# Designing an antibody Fv against a ribonuclease P protein

The target is the ribonuclease P protein component of the Solemya velesiana gill symbiont.

Target sequence (residues cited without a prefix): MTAVKARFPRSSRLLKPAEFSRVFERPGKSVDNCFTVFYRSNDLEGPRLGLAISKKNVRRAVDRNLIKRLIRESFRIRQPQLGGLDIIVMARRNLPIGDRSALRDSLDKHWSNLVKRNKKR

Starting Fv (heavy chain H: and light chain L:, each numbered sequentially): VH: QVQLVQSGAEVKKPGASVKVSCRASGYTEDVYRASWVRQAPGQGLEWMGWILFEFGFKDYSQKLQGRVTMTTDTSTNTVYMELRTLQSDDTAVYYCAREVLDTPTTDDEEGMEVWGQGTTVTVSS VL: DVVMTQSPLSLPVTLGQPASISCRSSQSLDDDDGDTDLNWFQQGPGQSPRRLIYKVSNRTSGVPDRFSGSGSGTDFTLKISRVEAEDVGVYYCMQTYKSNHTFGGGTKVEIK

Co-folded model of the target and the binder:
């Protein structure tokens, strides 16, 4: 239909501190060497994404901005499959910042894990 | 492994505030919630709230909402709990405790609950 | 708030004998994911609390096998199969089903 709507709209974002706190109260999780992904079911028709990229784990601001962009791009592609989840992505210490392919593969594995969990009866 | 070291005992007058610190020593690279629990003399445990190190996401007990503030200091691996407008029934031992959130998905329910030694706050006129 | 009621308040036991502590919540603690958000803590004399059991029946690492938890819905039990001298202290249940967590009133276990 309309490819012009493939943006990352505000309705797909976790914006308020309380929305993040809700996930961290009782999170599901998916963890690998690159990212930790926390999630919790919501009562909405689609997923919402929050980012929490630690200065402790990713020291340079330019790297944090790159990682955030990669996460958002990866999320947007998989968004129709994720269902009603509130999702927070955190970067691990020592992720291979120079290997974008590894980062994208890691993110896609995480989304697949969440899709599998979201279809649980 | 990780130890939580709290600030020392405090004596306060009614109406004052107290700020208790809780520093994680040892390896602290994990994502964790720091919870605060208090215990009045001869009484049970009362949950006060939690704060996520290091991002500061938090939730407070409804009873203490408006009087409590929790903060973090990433540079010192420290969380703080401030309780304002103290009254005599705020006299208690204040504990911090942590729950690790980013352990591996298998068998990660061990989330070892490490507790600080407690900080005695006495509120008297 | 979810009210947590423990019984008994005081539990004198003979060394080596079993002990059983009851906890009841004012509403079900079963969540939609099949977990039940009930935890048990132990506080020895002059010590900080420590978590013994999470999600009803899972022992925290380092907790002896003589501790076991059971229950569902609103009714929960902590059992010590054979009380040892180090088990003296106060035991608390706590729910994490609601964001406003609440503890039970405690059960003091002491050796006769």
């Amino acid at each position: 239909m309309t490819a012009v709507k493939a943006r990352f709209p505000r309705s797909s974002r976790l914006l308020k501190p309380a929305e993040f706190s809700r996930v961290f109260e009782r999170p599901g999780k998916s963890v690998d060497n690159c990212f930790t992904v926390f999630y919790r079911s919501n009562d909405l028709e689609g997923p919402r994404l929050g980012l929490a990229i630690s200065k402790k784990n990713v020291r340079r601001a330019v790297d944090r901005n790159l990682i955030k962009r990669l996460i958002r791009e990866s999320f947007r592609i998989r968004q129709p499959q994720l269902g009603g989840l509130d999702i927070i992505v955190m970067a691990r210490r020592n992720l291979p910042i120079g290997d974008r392919s590894a980062l994208r593969d890691s993110l896609d594995k995480h989304w697949s894990n969440l899709v599998k969990r979201n279809k649980k009866r | 492994q990780v130890q939580l070291v709290q600030s020392g005992a405090e004596v306060k007058k009614p109406g004052a505030s107290v700020k208790v610190s809780c520093r994680a020593s040892g390896y602290t690279e994990d994502v964790y919630r720091a919870s605060w629990v208090r215990q009045a003399p001869g009484q049970g445990l009362e949950w006060m709230g939690w704060i996520l190190f290091e991002f500061g996401f938090k939730d407070y007990s409804q009873k203490l909402q408006g009087r409590v503030t929790m903060t973090t200091d990433t540079s010192t691996n420290t969380v703080y709990m401030e309780l304002r407008t103290l009254q005599s029934d705020d006299t208690a031992v204040y504990y911090c405790a942590r729950e690790v959130l980013d352990t591996p998905t298998t068998d990660d329910e061990e989330g070892m609950e490490v507790w600080g030694q407690g900080t005695t706050v006495t509120v008297s006129s | 708030d979810v009210v947590m009621t423990q019984s008994p308040l005081s539990l004198p036991v003979t060394l080596g004998q079993p002990a059983s502590i009851s906890c009841r919540s004012s509403q079900s603690l079963d969540d939609d994911d099949g977990d039940t958000d009930l935890n048990w803590f132990q506080q020895g004399p002059g010590q900080s609390p420590r978590r013994l059991i999470y999600k009803v029946s899972n022992r925290t690492s380092g907790v002896p096998d003589r501790f076991s938890g059971s229950g569902s819905g609103t009714d929960f039990t902590l059992k010590i199969s054979r009380v040892e001298a180090e088990d003296v202290g106060v035991y608390y249940c706590m729910q994490t089903y609601k964001s406003n967590h609440t503890f039970g009133g405690g059960t003091k276990v002491e050796i006769k």

Every structure and binding effect here is a computational prediction, with no experimental measurement behind it.

## 1. What do H:E54Y, H:L101E and L:T96D do together?

The combination is predicted to be severely damaging, so the starting design remains the incumbent, the best so far. In that design, H:E54 in CDR-H2 hydrogen-bonds to S54 and rests against K56. H:L101 in CDR-H3 lies on F38 and makes a backbone hydrogen bond to K29, while L:T96 in CDR-L3 grazes R26.

The candidate cannot be placed reliably, so its contacts are unknown. Putting a charge against F38 may be costly, but no mutation can be blamed alone.

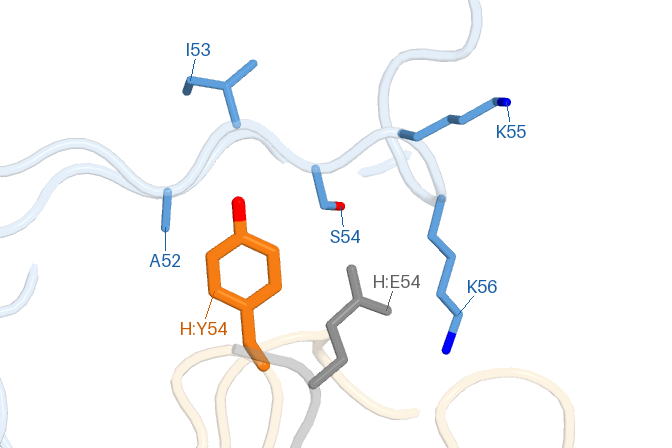
H:E54Y beside target residues A52 to K56, with the old side chain gray, the new one orange and the target blue. Here and below, any dashes link polar atoms that lie close in one sampled model; the text follows the consensus of the predictions, so the two can differ.

## 2. How do L:D37Y and L:T96A fare?

This pair is computed to be favorable and becomes the incumbent. In CDR-L1, L:Y37 lies against the target's loop residue R26, replacing the aspartate's salt bridge. L:A96 only brushes E25 and R26. Elsewhere, H:E54 loses its bond to S54, and L:D31 its packing against R26.

An aromatic ring can suit arginine's flat, charged group, which may explain the gain, although the alanine could also contribute.

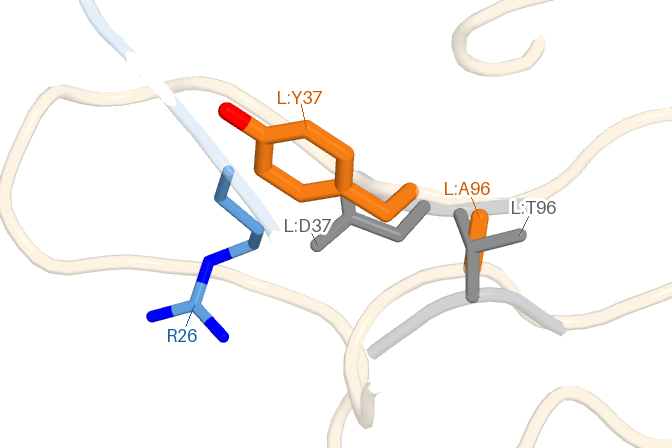
L:D37Y and L:T96A around target R26.

## 3. What follows from L:Y97H?

Histidine is computed to be unfavorable and is dropped. This CDR-L3 position keeps its backbone hydrogen bond to R26 but no longer packs against it. The binder also shifts: H:V31 leaves M90, H:W50 leaves S21 and H:F55 leaves S54, while new contacts form with P27, K29 and F38. Side-chain packing against R26 may help hold the pose.

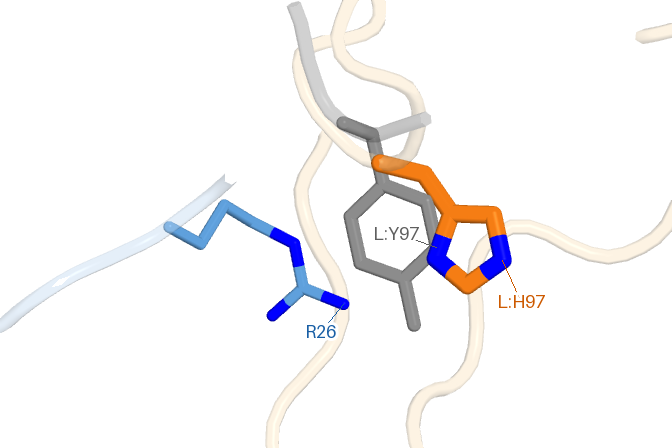
L:Y97H next to target R26.

## 4. What is the effect of H:F55Q with H:L101I?

The pair is predicted to be damaging, and the incumbent stands. H:F55 in CDR-H2 spans A52, I53, S54 and M90, whereas glutamine reaches only M90. H:I101 preserves the leucine's contacts with K29 and F38, and H:D102 gains a hydrogen bond to T36. Removing the ring from a largely hydrophobic patch is the likelier cause, though it is not tested alone.

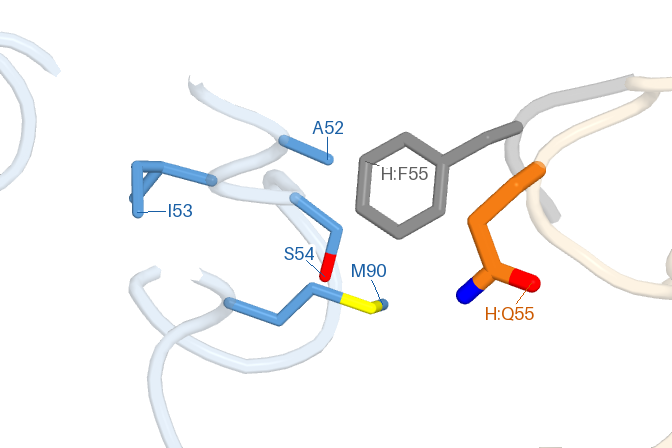
H:F55Q with target A52, I53, S54 and M90.

## 5. Where do H:R33K, H:W50T and L:Y37D lead?

They are computed to be strongly unfavorable, and the candidate is discarded. In the incumbent, H:R33 in CDR-H1 hydrogen-bonds to the F24 backbone, H:W50 in CDR-H2 covers helix residues S21 and F24, and L:Y37 meets R26. No dependable pose emerges for the candidate. Losing aromatic surface on both chains is a plausible reason, but the effects cannot be separated.

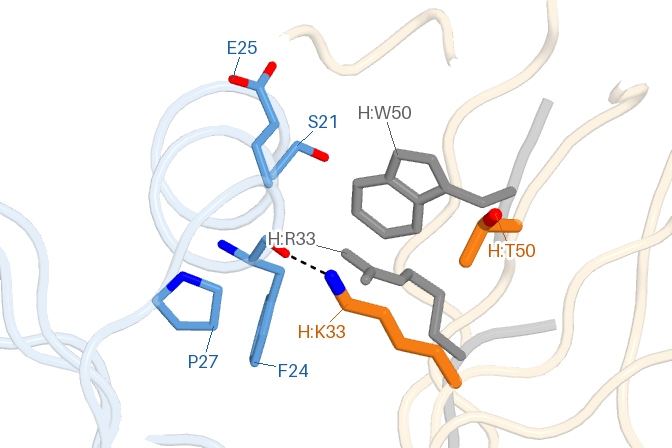
H:R33K and H:W50T near target S21, F24, E25 and P27.

## 6. What happens with H:W50H and L:A96H?

The histidines are predicted to be damaging, so neither stays. H:H50 makes no lasting contact where tryptophan covers S21 and F24, and the backbone bond from H:K58 to S21 disappears. L:H96 only skims R26, much as alanine does. This suggests that the helix needs a large side chain at H:50, although the light-chain mutation may share the cost.

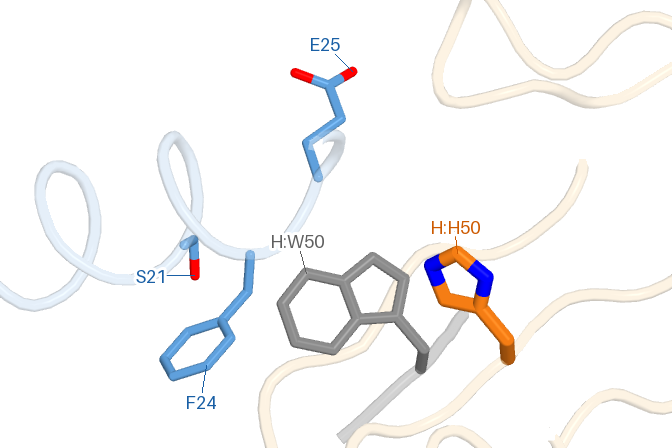
H:W50H facing target S21, F24 and E25.

## 7. What does H:D102E change?

Glutamate is predicted to be advantageous and joins the incumbent. Both acids at this CDR-H3 position touch T36 and form a salt bridge with R92. Glutamate gives up a backbone hydrogen bond to R92 but now packs against that residue. Its extra methylene probably allows a closer fit while preserving the charge pair.

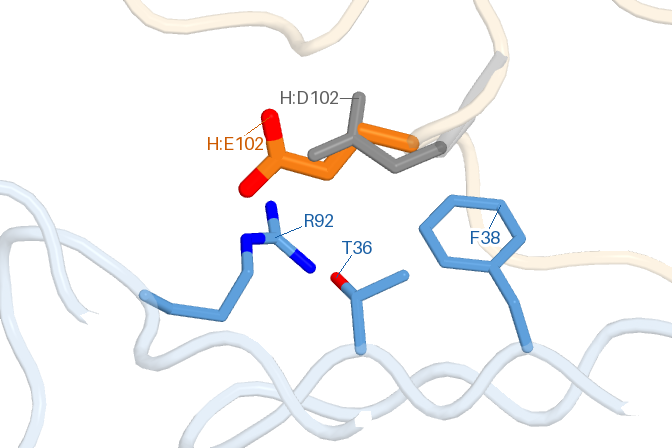
H:D102E among target T36, F38 and R92.

## 8. How does L:S99K compare with the incumbent?

Lysine is predicted to be tolerated, with no real gain, so serine stays. L:S99 in CDR-L3 makes a backbone hydrogen bond to E25, which the lysine merely grazes. Placing a positive charge near an acid does not guarantee a salt bridge.

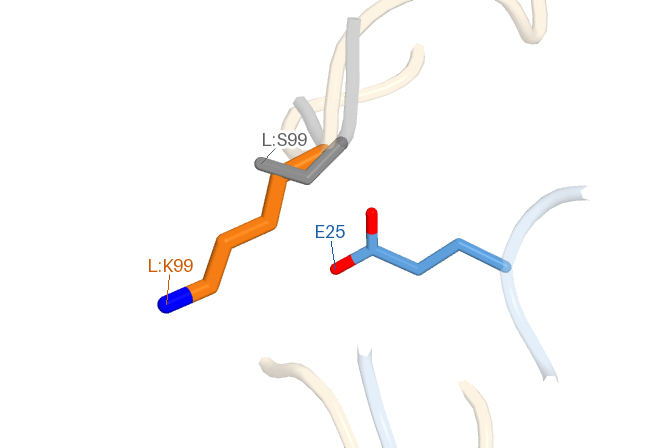
L:S99K beside target E25.

## 9. What comes of H:T105R and L:Y97L?

The candidate is computed to be about neutral and is not adopted. Neither threonine nor arginine at H:105 in CDR-H3 engages the target steadily. L:L97 retains both the backbone bond and the packing with R26. Since histidine loses that packing in candidate 3, the contact itself may matter more than having a ring.

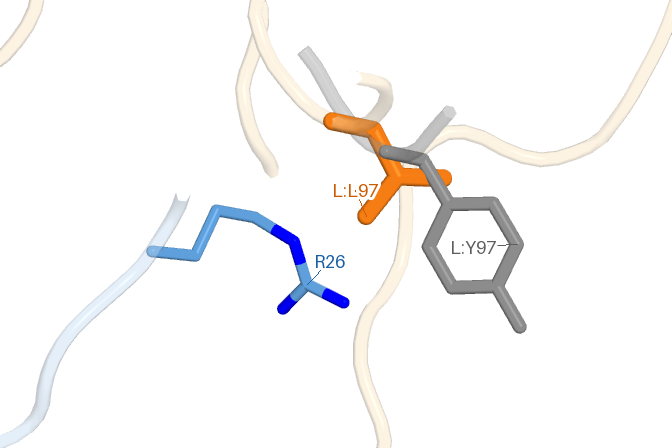
L:Y97L alongside target R26.

## 10. How does the design respond to H:Y27L, H:E110L and L:S99D?

This set is predicted to be highly damaging, leaving the incumbent in place. Beforehand, H:Y27 in CDR-H1 hydrogen-bonds to R93, H:E110 in CDR-H3 lightly touches K29, and L:S99 bonds to E25 through the backbone. Afterward, the complex is too uncertain to read. Leucine cannot replace the tyrosine's hydroxyl, and aspartate may repel E25, but both explanations are inferences.

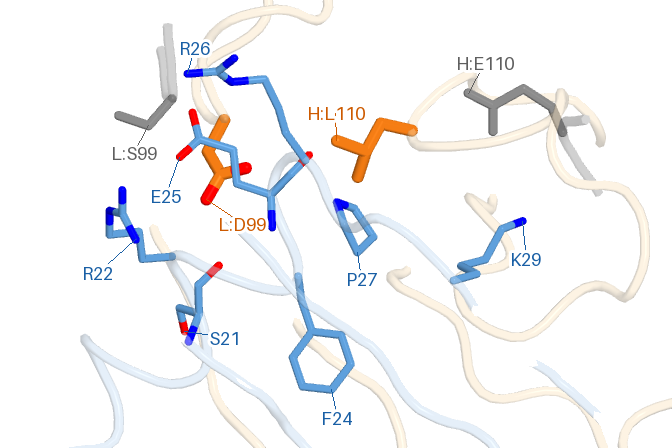
L:S99D and H:E110L near target E25, R26 and K29, with the candidate overlaid on the earlier design's pose.

## 11. What results from H:E29W, H:E54L and L:D33E?

Together they are computed to be very unfavorable, and none is kept. In CDR-H1, H:W29 loses the glutamate's packing and salt bridge with R93. H:L54 gives up the S54 hydrogen bond and K56 contact seen in the incumbent, and only brushes R92. In CDR-L1, L:E33 keeps the salt bridge to R121 and adds contacts that include S41 and a bridge to R117.

The binder shifts, with H:D30 reaching R92 while H:V31 leaves M90, H:R33 leaves E25 and H:W50 leaves S21. The new salt bridges apparently cannot offset the disruption.

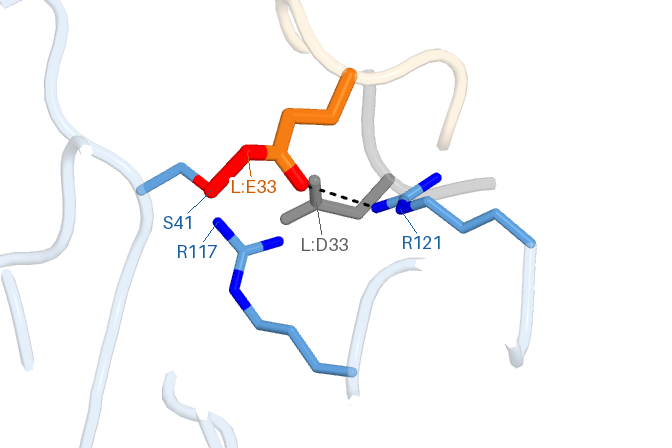
L:D33E with target S41, R117 and R121.

## 12. What do H:D107L and H:E110L bring?

These CDR-H3 mutations are computed to be unfavorable, and the incumbent holds. H:D107 has no stable target contact, H:E110 just reaches K29, and neither leucine engages the target. Elsewhere, H:E102 stops packing against R92, while contacts appear with F24, F38 and S54. The contacts give no clear explanation, but removing negative charge may weaken attraction to this basic target.

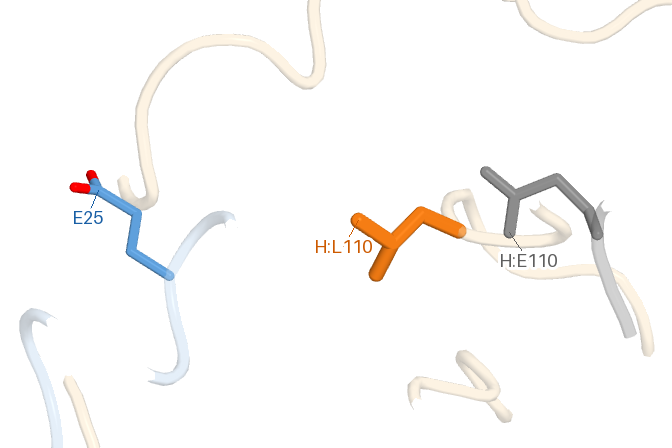
H:E110L near target E25, with the old binder overlaid on the new pose.

## 13. What does H:T105R do alone?

Arginine is predicted to be tolerated, leaving the design about level, and the incumbent keeps threonine. As in candidate 9, neither side chain holds on to the target, which probably explains the indifference.

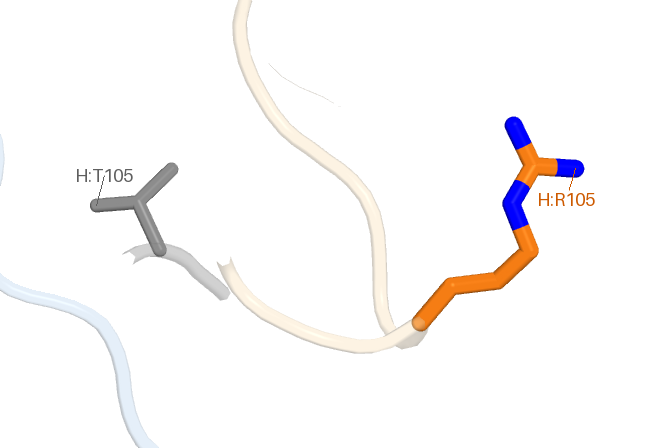
H:T105R with the old binder overlaid on the new pose and no target residue near enough to draw.

## 14. How do H:E54L and H:F57S turn out?

This CDR-H2 pair is predicted to be severely damaging and is rejected. In the incumbent, H:F57 nestles against P17, F20 and F24, while H:E54 engages S54 and K56. The candidate yields no trustworthy pose. Serine is probably too small and polar for that hydrophobic helix face, and leucine cannot hydrogen-bond through its side chain. Either loss could be responsible.

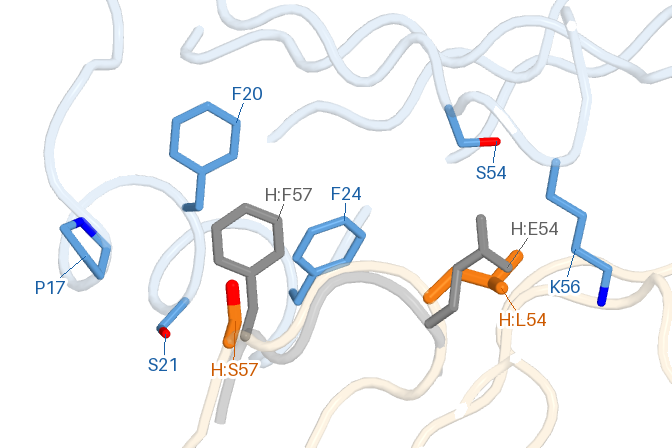
H:F57S and H:E54L with target P17, F20, F24, S54 and K56.

## 15. What happens when H:E29Y, H:R33K and H:T105R are combined?

The trio is predicted to be advantageous, and all three enter the incumbent. H:Y29 still lies against R93, though without the salt bridge. H:K33 preserves the hydrogen bonds to the F24 and E25 backbones, and H:R105 makes no steady contact.

Because H:T105R alone is neutral, the gain probably involves one or both of the others. Tyrosine may fit R93 in a way that tryptophan in candidate 11 does not, but neither is tested alone. The result also suggests that H:R33K is not the main problem in candidate 5.

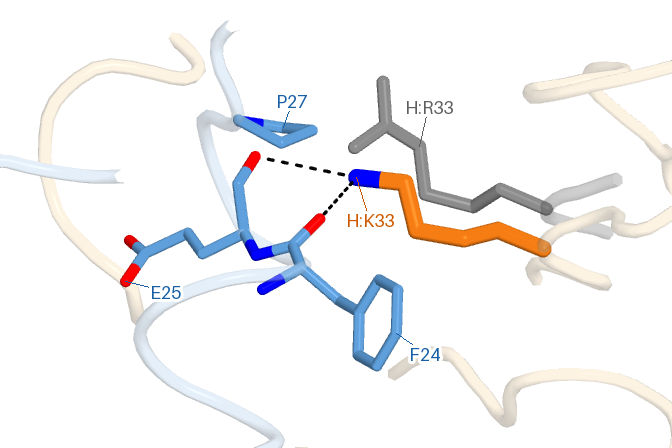
H:R33K beside target F24, E25 and P27.

## 16. What is the effect of H:P104F?

Phenylalanine is computed to be roughly neutral, so proline stays. Both residues rest against R93 from CDR-H3, and the larger ring finds no additional partner.

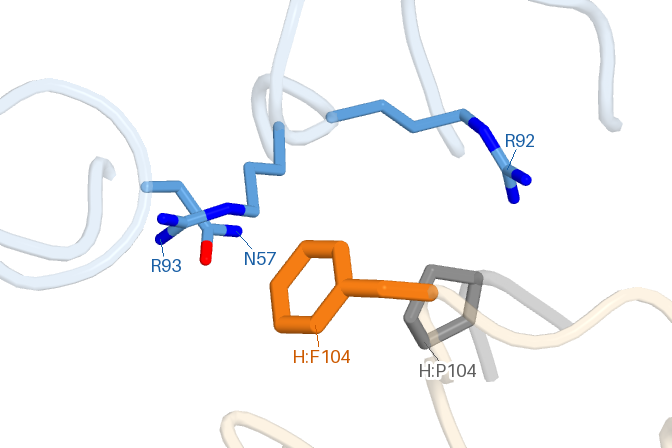
H:P104F near target N57, R92 and R93.

## The resulting design

Candidate 15 is the best overall and is computed to be far more favorable than the start. It carries H:E29Y, H:R33K, H:D102E, H:T105R, L:D37Y and L:T96A.

Final Fv: VH: QVQLVQSGAEVKKPGASVKVSCRASGYTYDVYKASWVRQAPGQGLEWMGWILFEFGFKDYSQKLQGRVTMTTDTSTNTVYMELRTLQSDDTAVYYCAREVLETPRTDDEEGMEVWGQGTTVTVSS VL: DVVMTQSPLSLPVTLGQPASISCRSSQSLDDDDGDTYLNWFQQGPGQSPRRLIYKVSNRTSGVPDRFSGSGSGTDFTLKISRVEAEDVGVYYCMQAYKSNHTFGGGTKVEIK

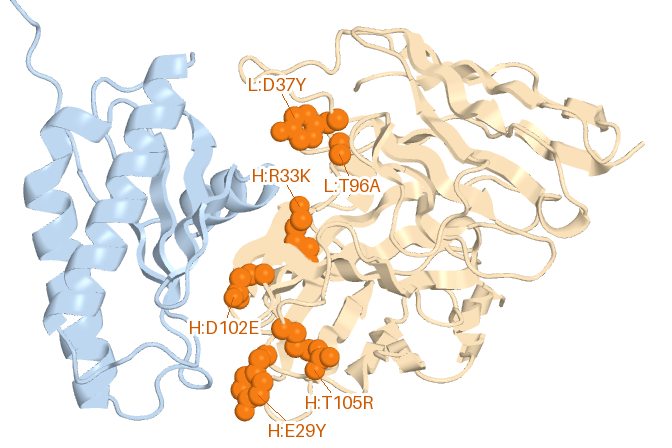
The whole final complex, with the target pale blue, the binder pale orange and the side chains that differ from the start as orange spheres.

## What this target wants from a binder

The predictions favor large aromatic residues in CDR-H2: H:W50 and H:F57 on the helix around F24, and H:F55 on the A52 and M90 patch. Hydrophobic H:V31, H:L52 and H:L101 add contacts with M90, F24 and F38, while lysine or arginine at H:33 bonds to the helix backbone.

At the target's loop arginines, they favor packing as well as opposite charge. Glutamate at H:102 against R92 is the clearest case. Tyrosines at L:37 against R26 and H:29 against R93 fit the pattern, although each arrives with other mutations. Tyrosine or leucine serves at L:97, and the acids L:D31 and L:D33 pair with R26 and R121. H:104 and H:105 accept the substitutions tried.

The predictions argue against histidine at L:97. With less certainty, because the mutations come in groups, they also discourage replacing the CDR-H2 aromatics with smaller polar residues, swapping the acids at H:54, H:107 and H:110 for hydrophobic ones, and adding acids beside F38 or E25.